Student: What is the target, and where does the binder sit?

Tutor: It is TrmO, a bacterial tRNA methyltransferase. The site is mostly loops, along with a short helix and parts of strands.

Student: The target sequence is: MRSGKARAESNPTTQPPNPLTIVFTPIGYVENDFDAPATPETIAATESRIVVAPEFVAGLTGLEAGQRVMVVFHFHLVQSYSLLQHPRGDRSRPRQGVFALHTPYRPNPIGVTVVDLLSVEGNVLRVRGLDALNGTPVLDIKLESANLLGK

The starting binder, a 73-residue minibinder, is: GISEEELKKMSKEELIKALDKLMDEHPELEDAYSNAMYFAGMYEESGDEEKLKEFLIELIMEFQKKIEKEEKQ

A model of the two together, with the target as the first chain:
């Protein structure tokens, strides 16, 4: 059935309440030269483009060069996770729960990075400091805030 | 700091431990270098241990240079 998922129960014409699965629609994707791992200094110095799908372009209204923006993206190449992991891969440290760590190897591998917005031209944002590989799906963009939930 | 020549003699496990120690001593740099460990995982999944070690060495060298600049201020 589904890979690694709990098995489905019976499937009558009337379905039970909504499943626990949620579906996000990417608003766009990343274009850059990162086809392979890069160091933090290289990432900080490199420009990326966020190419926004046409149906979402109106949502870019009000974004301007010089702002700092939070990019929410999917670590789409992550295929596994553990609920208990050694911090930073150091096996000499006791394991901790995945939610106490920043590892991308988690149930929902979402990345969140604040970047410098260099320009907005049509459906394309140029940014600096995005630590995402070429082709990474972008889920959301927000102006930087000191408290995301309190904005 | 550990020279590149010395780092090249270290095992994968020793390199990971060295990088972890640097992040532990300098938590202000941890987020940037933790995300780099995601990229290192891609080499591990492909089985390219030589590229994995080369990348870990590059990370450690870069980290040590940042520390040295901050300590001279």

Tutor: Every structure and effect discussed here comes from a computer model's assessment of the interface, and none is measured.

Student: The first candidate mutates binder Phe39 to Leu. Which binds more tightly, it or the start?

Tutor: The candidate, by prediction, so it becomes the incumbent. Phe39 lies against target Pro37, Ile43, Asp131 and Leu133, whereas Leu meets target Phe75. A smaller hydrophobic side chain may settle more easily here.

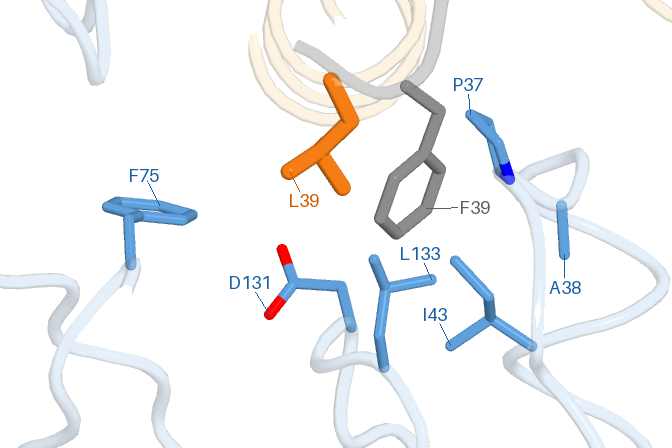
Binder Phe39 to Leu near target Pro37, Ile43, Phe75 and Leu133, with the old side chain gray, the new one orange and target residues blue. Throughout, dashed lines are the polar contacts of just the one model drawn; a bond that most other predictions lack is treated as absent in the text.

Student: What do Glu45 to Phe and Glu62 to Asn together do to engagement?

Tutor: Predicted engagement weakens, so the incumbent stays. Phe45 rests on target Tyr105, which Glu only grazes. Asn62 keeps the hydrogen bond to target Thr39 but loses the one to Glu41's backbone. The whole binder also shifts, and neither mutation can be singled out.

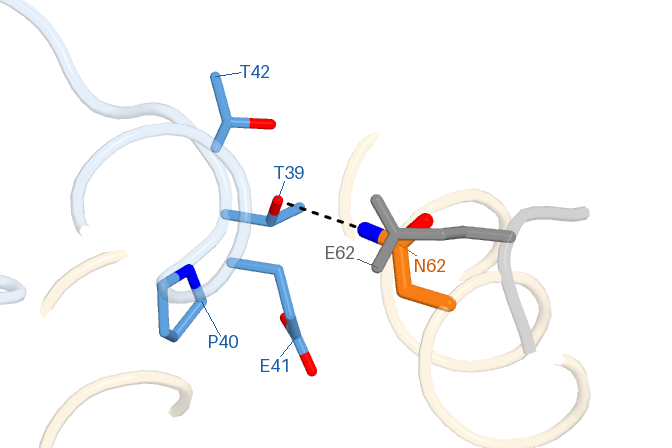
Binder Glu62 to Asn beside target Thr39, Glu41 and Thr42.

Student: What would you expect from Met37 to Glu with Met42 to Ile?

Tutor: Expect stronger binding; both are carried forward. Binder position 37 moves from target Arg88 to Thr103 and Pro104. Position 42 keeps target Pro37 and trades Leu133 for Leu77, while binder Tyr33 now reaches target Arg88. The pair may seat their helix better against the loops.

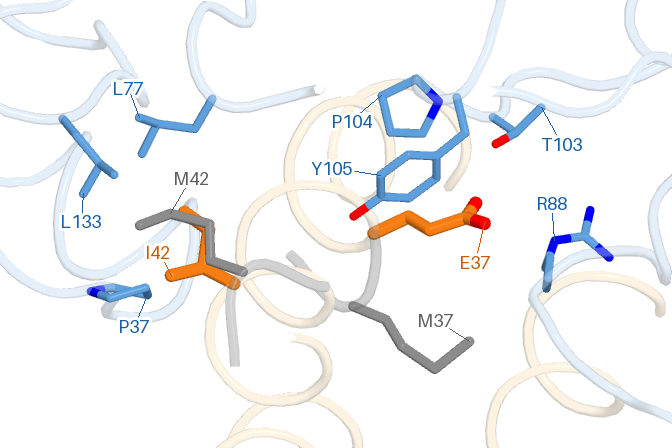
Binder Met37 to Glu and Met42 to Ile among target Pro37, Leu77, Arg88, Thr103 and Pro104.

Student: Which way does binding move with Tyr38 to Glu and Leu59 to Ala?

Tutor: Sharply downward in the prediction, so both are dropped. The model cannot place this binder reliably, leaving no new contacts to read. Tyr38 normally nestles among target Phe75, Leu77, Val78 and Pro104 and hydrogen-bonds to Leu77's backbone, while Leu59 touches target Thr39. A charge in that greasy patch is plausibly costly, though the Ala may contribute.

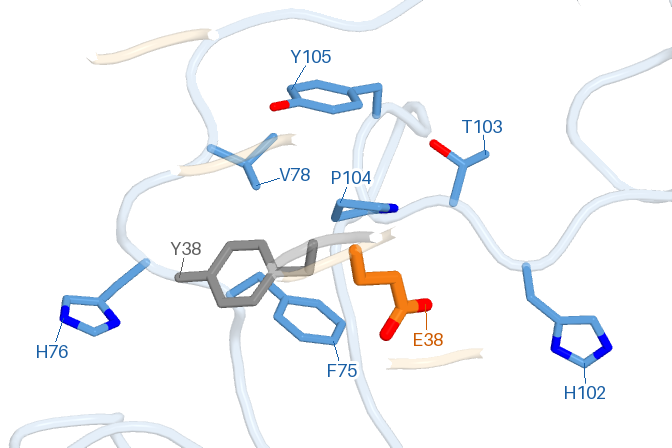
Binder Tyr38 to Glu by target Phe75, Val78 and Pro104.

Student: How does Asn35 to Asp compare with the incumbent?

Tutor: They look equivalent in the model, and Asn stays. Asn35 touches target Phe75 and Asp131; Asp touches Pro40 and brings its negative charge near Asp131. A new hydrogen bond from binder Asp31 to target His102 might offset that repulsion.

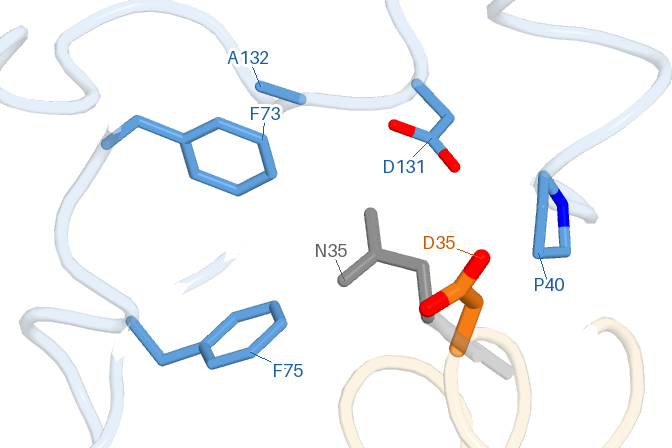
Binder Asn35 to Asp near target Pro40, Phe75 and Asp131.

Student: What is the consequence of Tyr43 to His?

Tutor: Probably weaker engagement, so Tyr remains. Both rings lie against target Pro37 and hydrogen-bond to its backbone, so these contacts don't explain the drop.

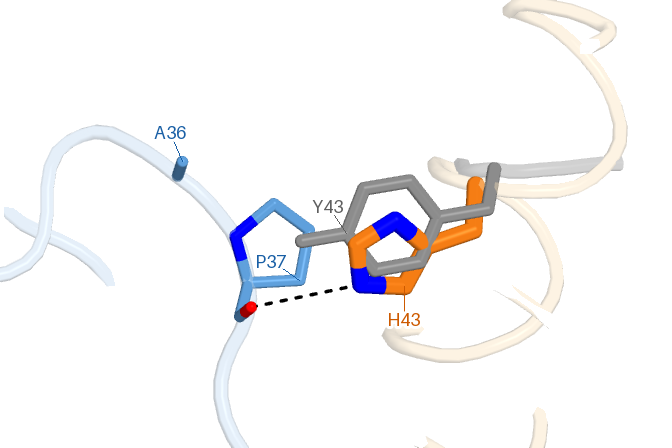
Binder Tyr43 to His beside target Ala36 and Pro37.

Student: And if we apply Asp20 to Ser and Tyr33 to Trp?

Tutor: Expect tighter binding, making this the incumbent. Asp20 forms salt bridges with target Arg88 and Arg93 but sits near the like-charged Asp90. Neutral Ser hydrogen-bonds to all of them, presumably without that repulsion. The larger Trp33 ring keeps target Arg88 and adds His102. This candidate alone cannot divide the credit.

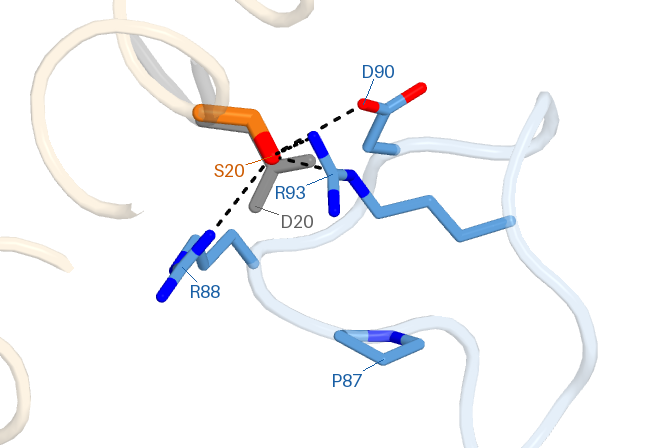
Binder Asp20 to Ser among target Arg88, Asp90 and Arg93.

Student: Where does Trp33 to Phe take binding?

Tutor: Downward, the model predicts, so Trp is kept. Phe still touches target Arg88 but misses His102, and neighboring binder residues Ser34 and Glu37 lose contact with target Phe75 and Tyr105. That suggests the larger ring helps position this stretch of helix.

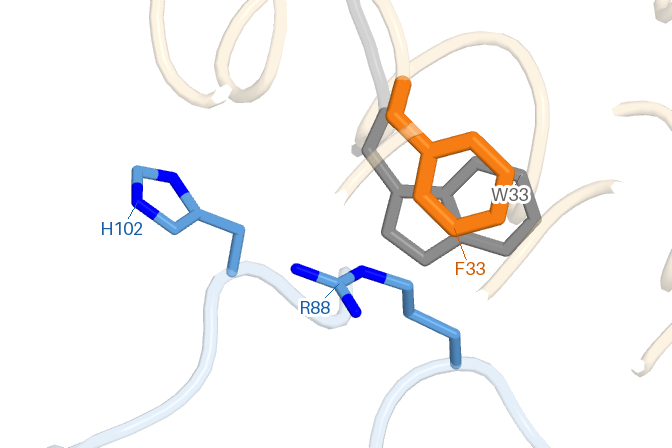
Binder Trp33 to Phe with target Arg88 and His102.

Student: Which is tighter, the incumbent or a candidate with Trp33 to Asp and Tyr38 to Leu?

Tutor: The incumbent, by a wide predicted margin. Asp33 touches target Arg88 without forming a salt bridge, and misses His102. Leu38 keeps target Leu77 and gains a backbone hydrogen bond to Tyr105, but gives up Phe75, Val78, Pro104 and the bond to Leu77's backbone. Losing aromatic surface at either position, or both, is the likely cost.

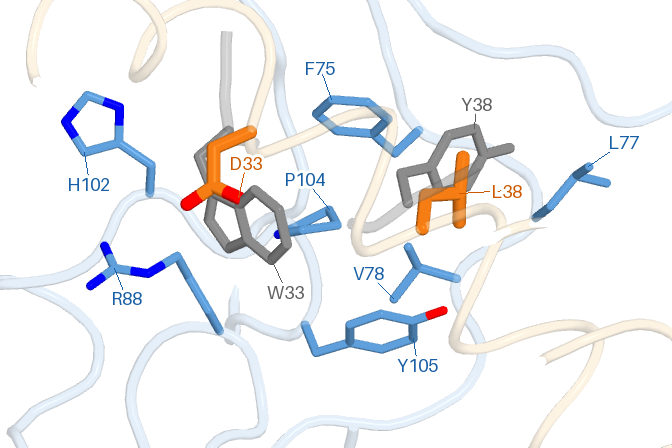
Binder Trp33 to Asp and Tyr38 to Leu among target Phe75, Leu77, Arg88, His102 and Pro104.

Student: What happens to engagement with Asn35 to Gly?

Tutor: It probably weakens, so Asn stays. In this incumbent, Asn35 touches target Phe75 and hydrogen-bonds to Asp131, whereas Gly only skims Pro40 and Asp131. Since Asp is tolerated earlier, what matters may be having a side chain to fill the space and steady the helix.

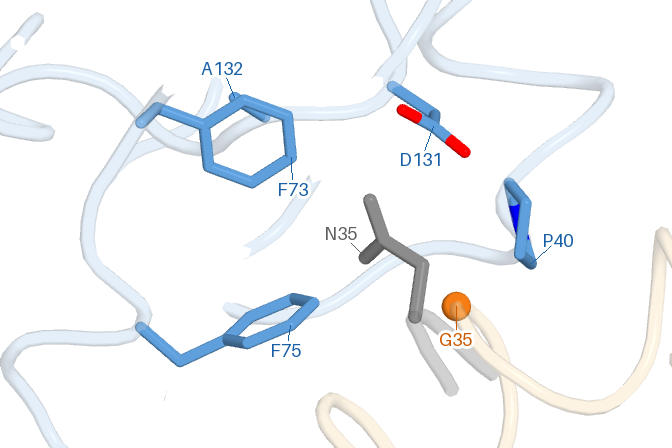
Binder Asn35 to Gly near target Pro40, Phe75 and Asp131.

Student: What should I expect from Leu59 to Met?

Tutor: Expect roughly unchanged binding, with Leu retained. Met lies more fully against target Thr39 and Pro40, which Leu only brushes, but binder Trp33 loses target His102. The changes may cancel out.

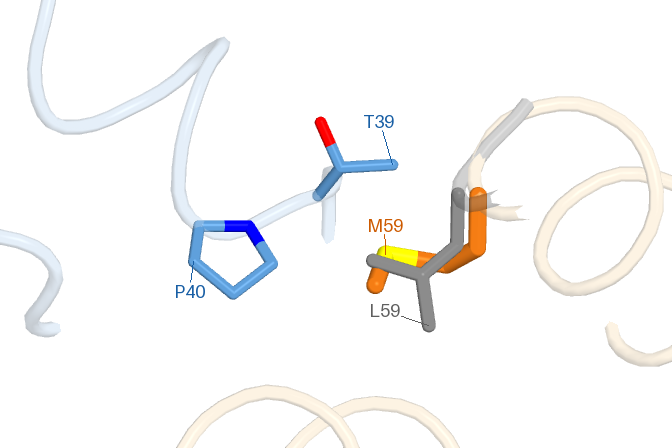
Binder Leu59 to Met beside target Thr39 and Pro40.

Student: Which direction does binding take with Met23 to Gln and Phe55 to Tyr?

Tutor: Steeply downward, by prediction, and neither is kept. Both preserve their packing and add a hydrogen bond, Gln23 to target Arg88 and Tyr55 to the backbone of target Ala38. Elsewhere, binder Ser20 loses its backbone bond to target Arg88, Trp33 leaves target His102, and Leu39 leaves target Ile43. The added polarity may disturb the fit, though the contacts hardly account for so large a fall.

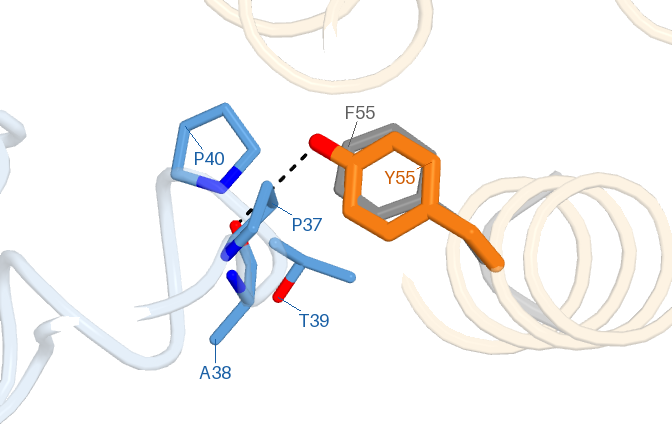
Binder Phe55 to Tyr beside target Ala38 and Thr39.

Student: How does Lys17 to Arg compare with the incumbent?

Tutor: The predictions are about level, so Lys stays. Either side chain sits at the rim, scarcely reaching target Asp90 and Ser92, so swapping one positive charge for another probably matters little.

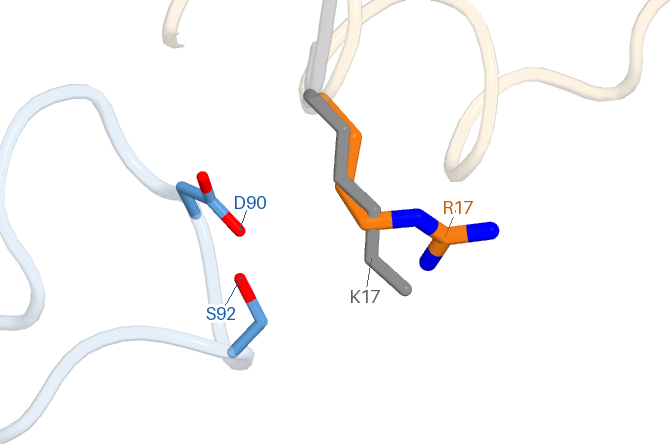
Binder Lys17 to Arg near target Asp90 and Ser92.

Student: What does Ala32 to Arg do to engagement?

Tutor: It probably strengthens it, giving a new incumbent. Ala only grazes target Pro40. Arg lies along that proline, forms salt bridges with target Glu41 and Asp131, and hydrogen-bonds to Gly129's backbone. A long, positive side chain seems to suit this acidic patch, even though binder Trp33 loses target His102.

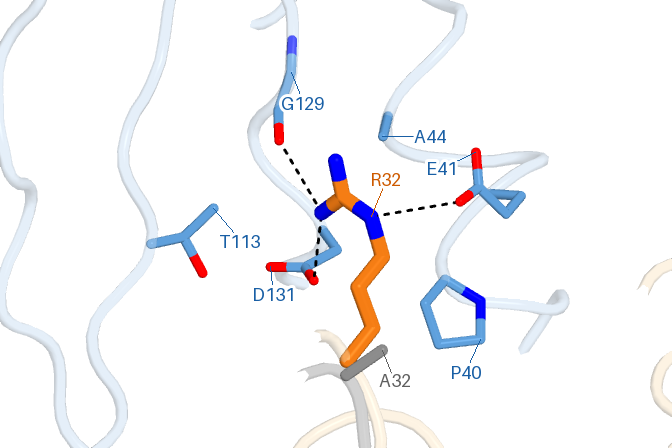
Binder Ala32 to Arg among target Pro40, Glu41, Gly129 and Asp131.

Student: What would you expect from Lys17 to Arg on this incumbent?

Tutor: Expect much the same binding, so Lys again remains. Both side chains stay at the fringe of target Asp90 and Ser92.

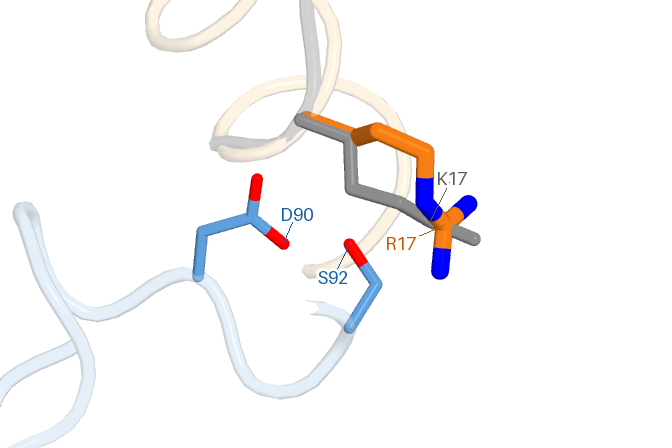
Binder Lys17 to Arg, in the Arg32 background, near target Asp90 and Ser92.

Student: Which way does binding go with Ser34 to Ala?

Tutor: It stays flat in the model, and Ser is kept. Ala still touches target Phe75 but loses the hydrogen bond to His102's backbone, and binder Glu30 also loses its bond to that histidine. Those bonds appear dispensable.

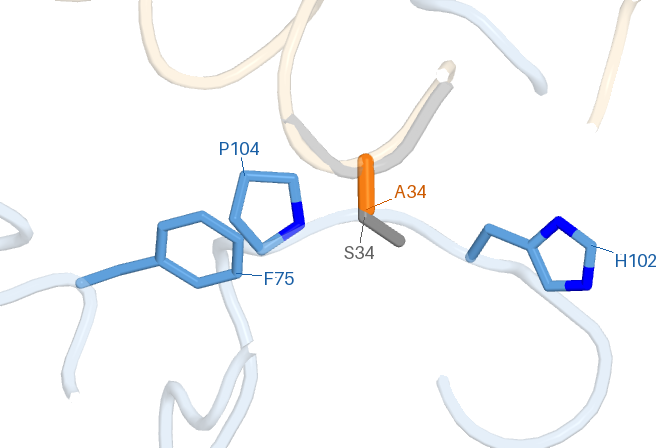
Binder Ser34 to Ala near target Phe75 and His102.

Student: Which design is best overall?

Tutor: The one combining Asp20 to Ser, Ala32 to Arg, Tyr33 to Trp, Met37 to Glu, Phe39 to Leu and Met42 to Ile. It is predicted to bind far better than the start, with a confidently modelled interface.

Its sequence is: GISEEELKKMSKEELIKALSKLMDEHPELEDRWSNAEYLAGIYEESGDEEKLKEFLIELIMEFQKKIEKEEKQ

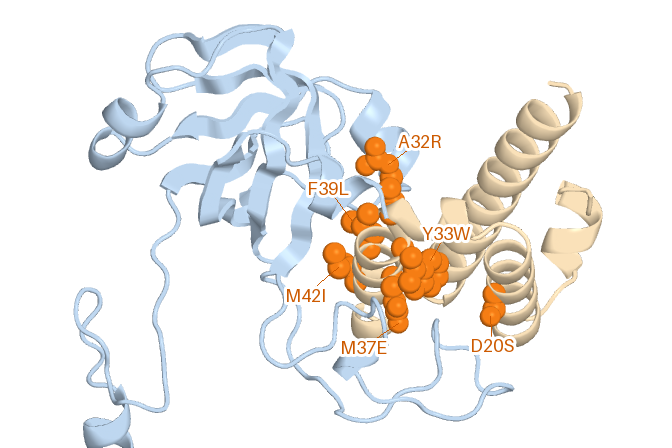
The final complex, with the target pale blue, the binder pale orange and side chains that differ from the start as orange spheres.

Student: So what does this target want from a binder?

Tutor: The predictions favor a central helix with Arg32 reaching target Glu41 and Asp131, Trp33 against target Arg88, and a compact hydrophobic Leu39 near target Pro37 and Leu133. They favor Tyr43 over His at target Pro37, and Asn or Asp over Gly at binder position 35. With less certainty, since these positions change only in pairs, they favor Tyr38 in the target's Phe75, Leu77 and Val78 patch, Glu37 and Ile42 nearby, and a small neutral Ser20 at the target's Arg88 to Arg93 loop.

They argue against shrinking the rings at binder positions 33 and 38, or making Met23 and Phe55 more polar together. Conservative swaps at binder positions 17, 34 and 59 make little predicted difference.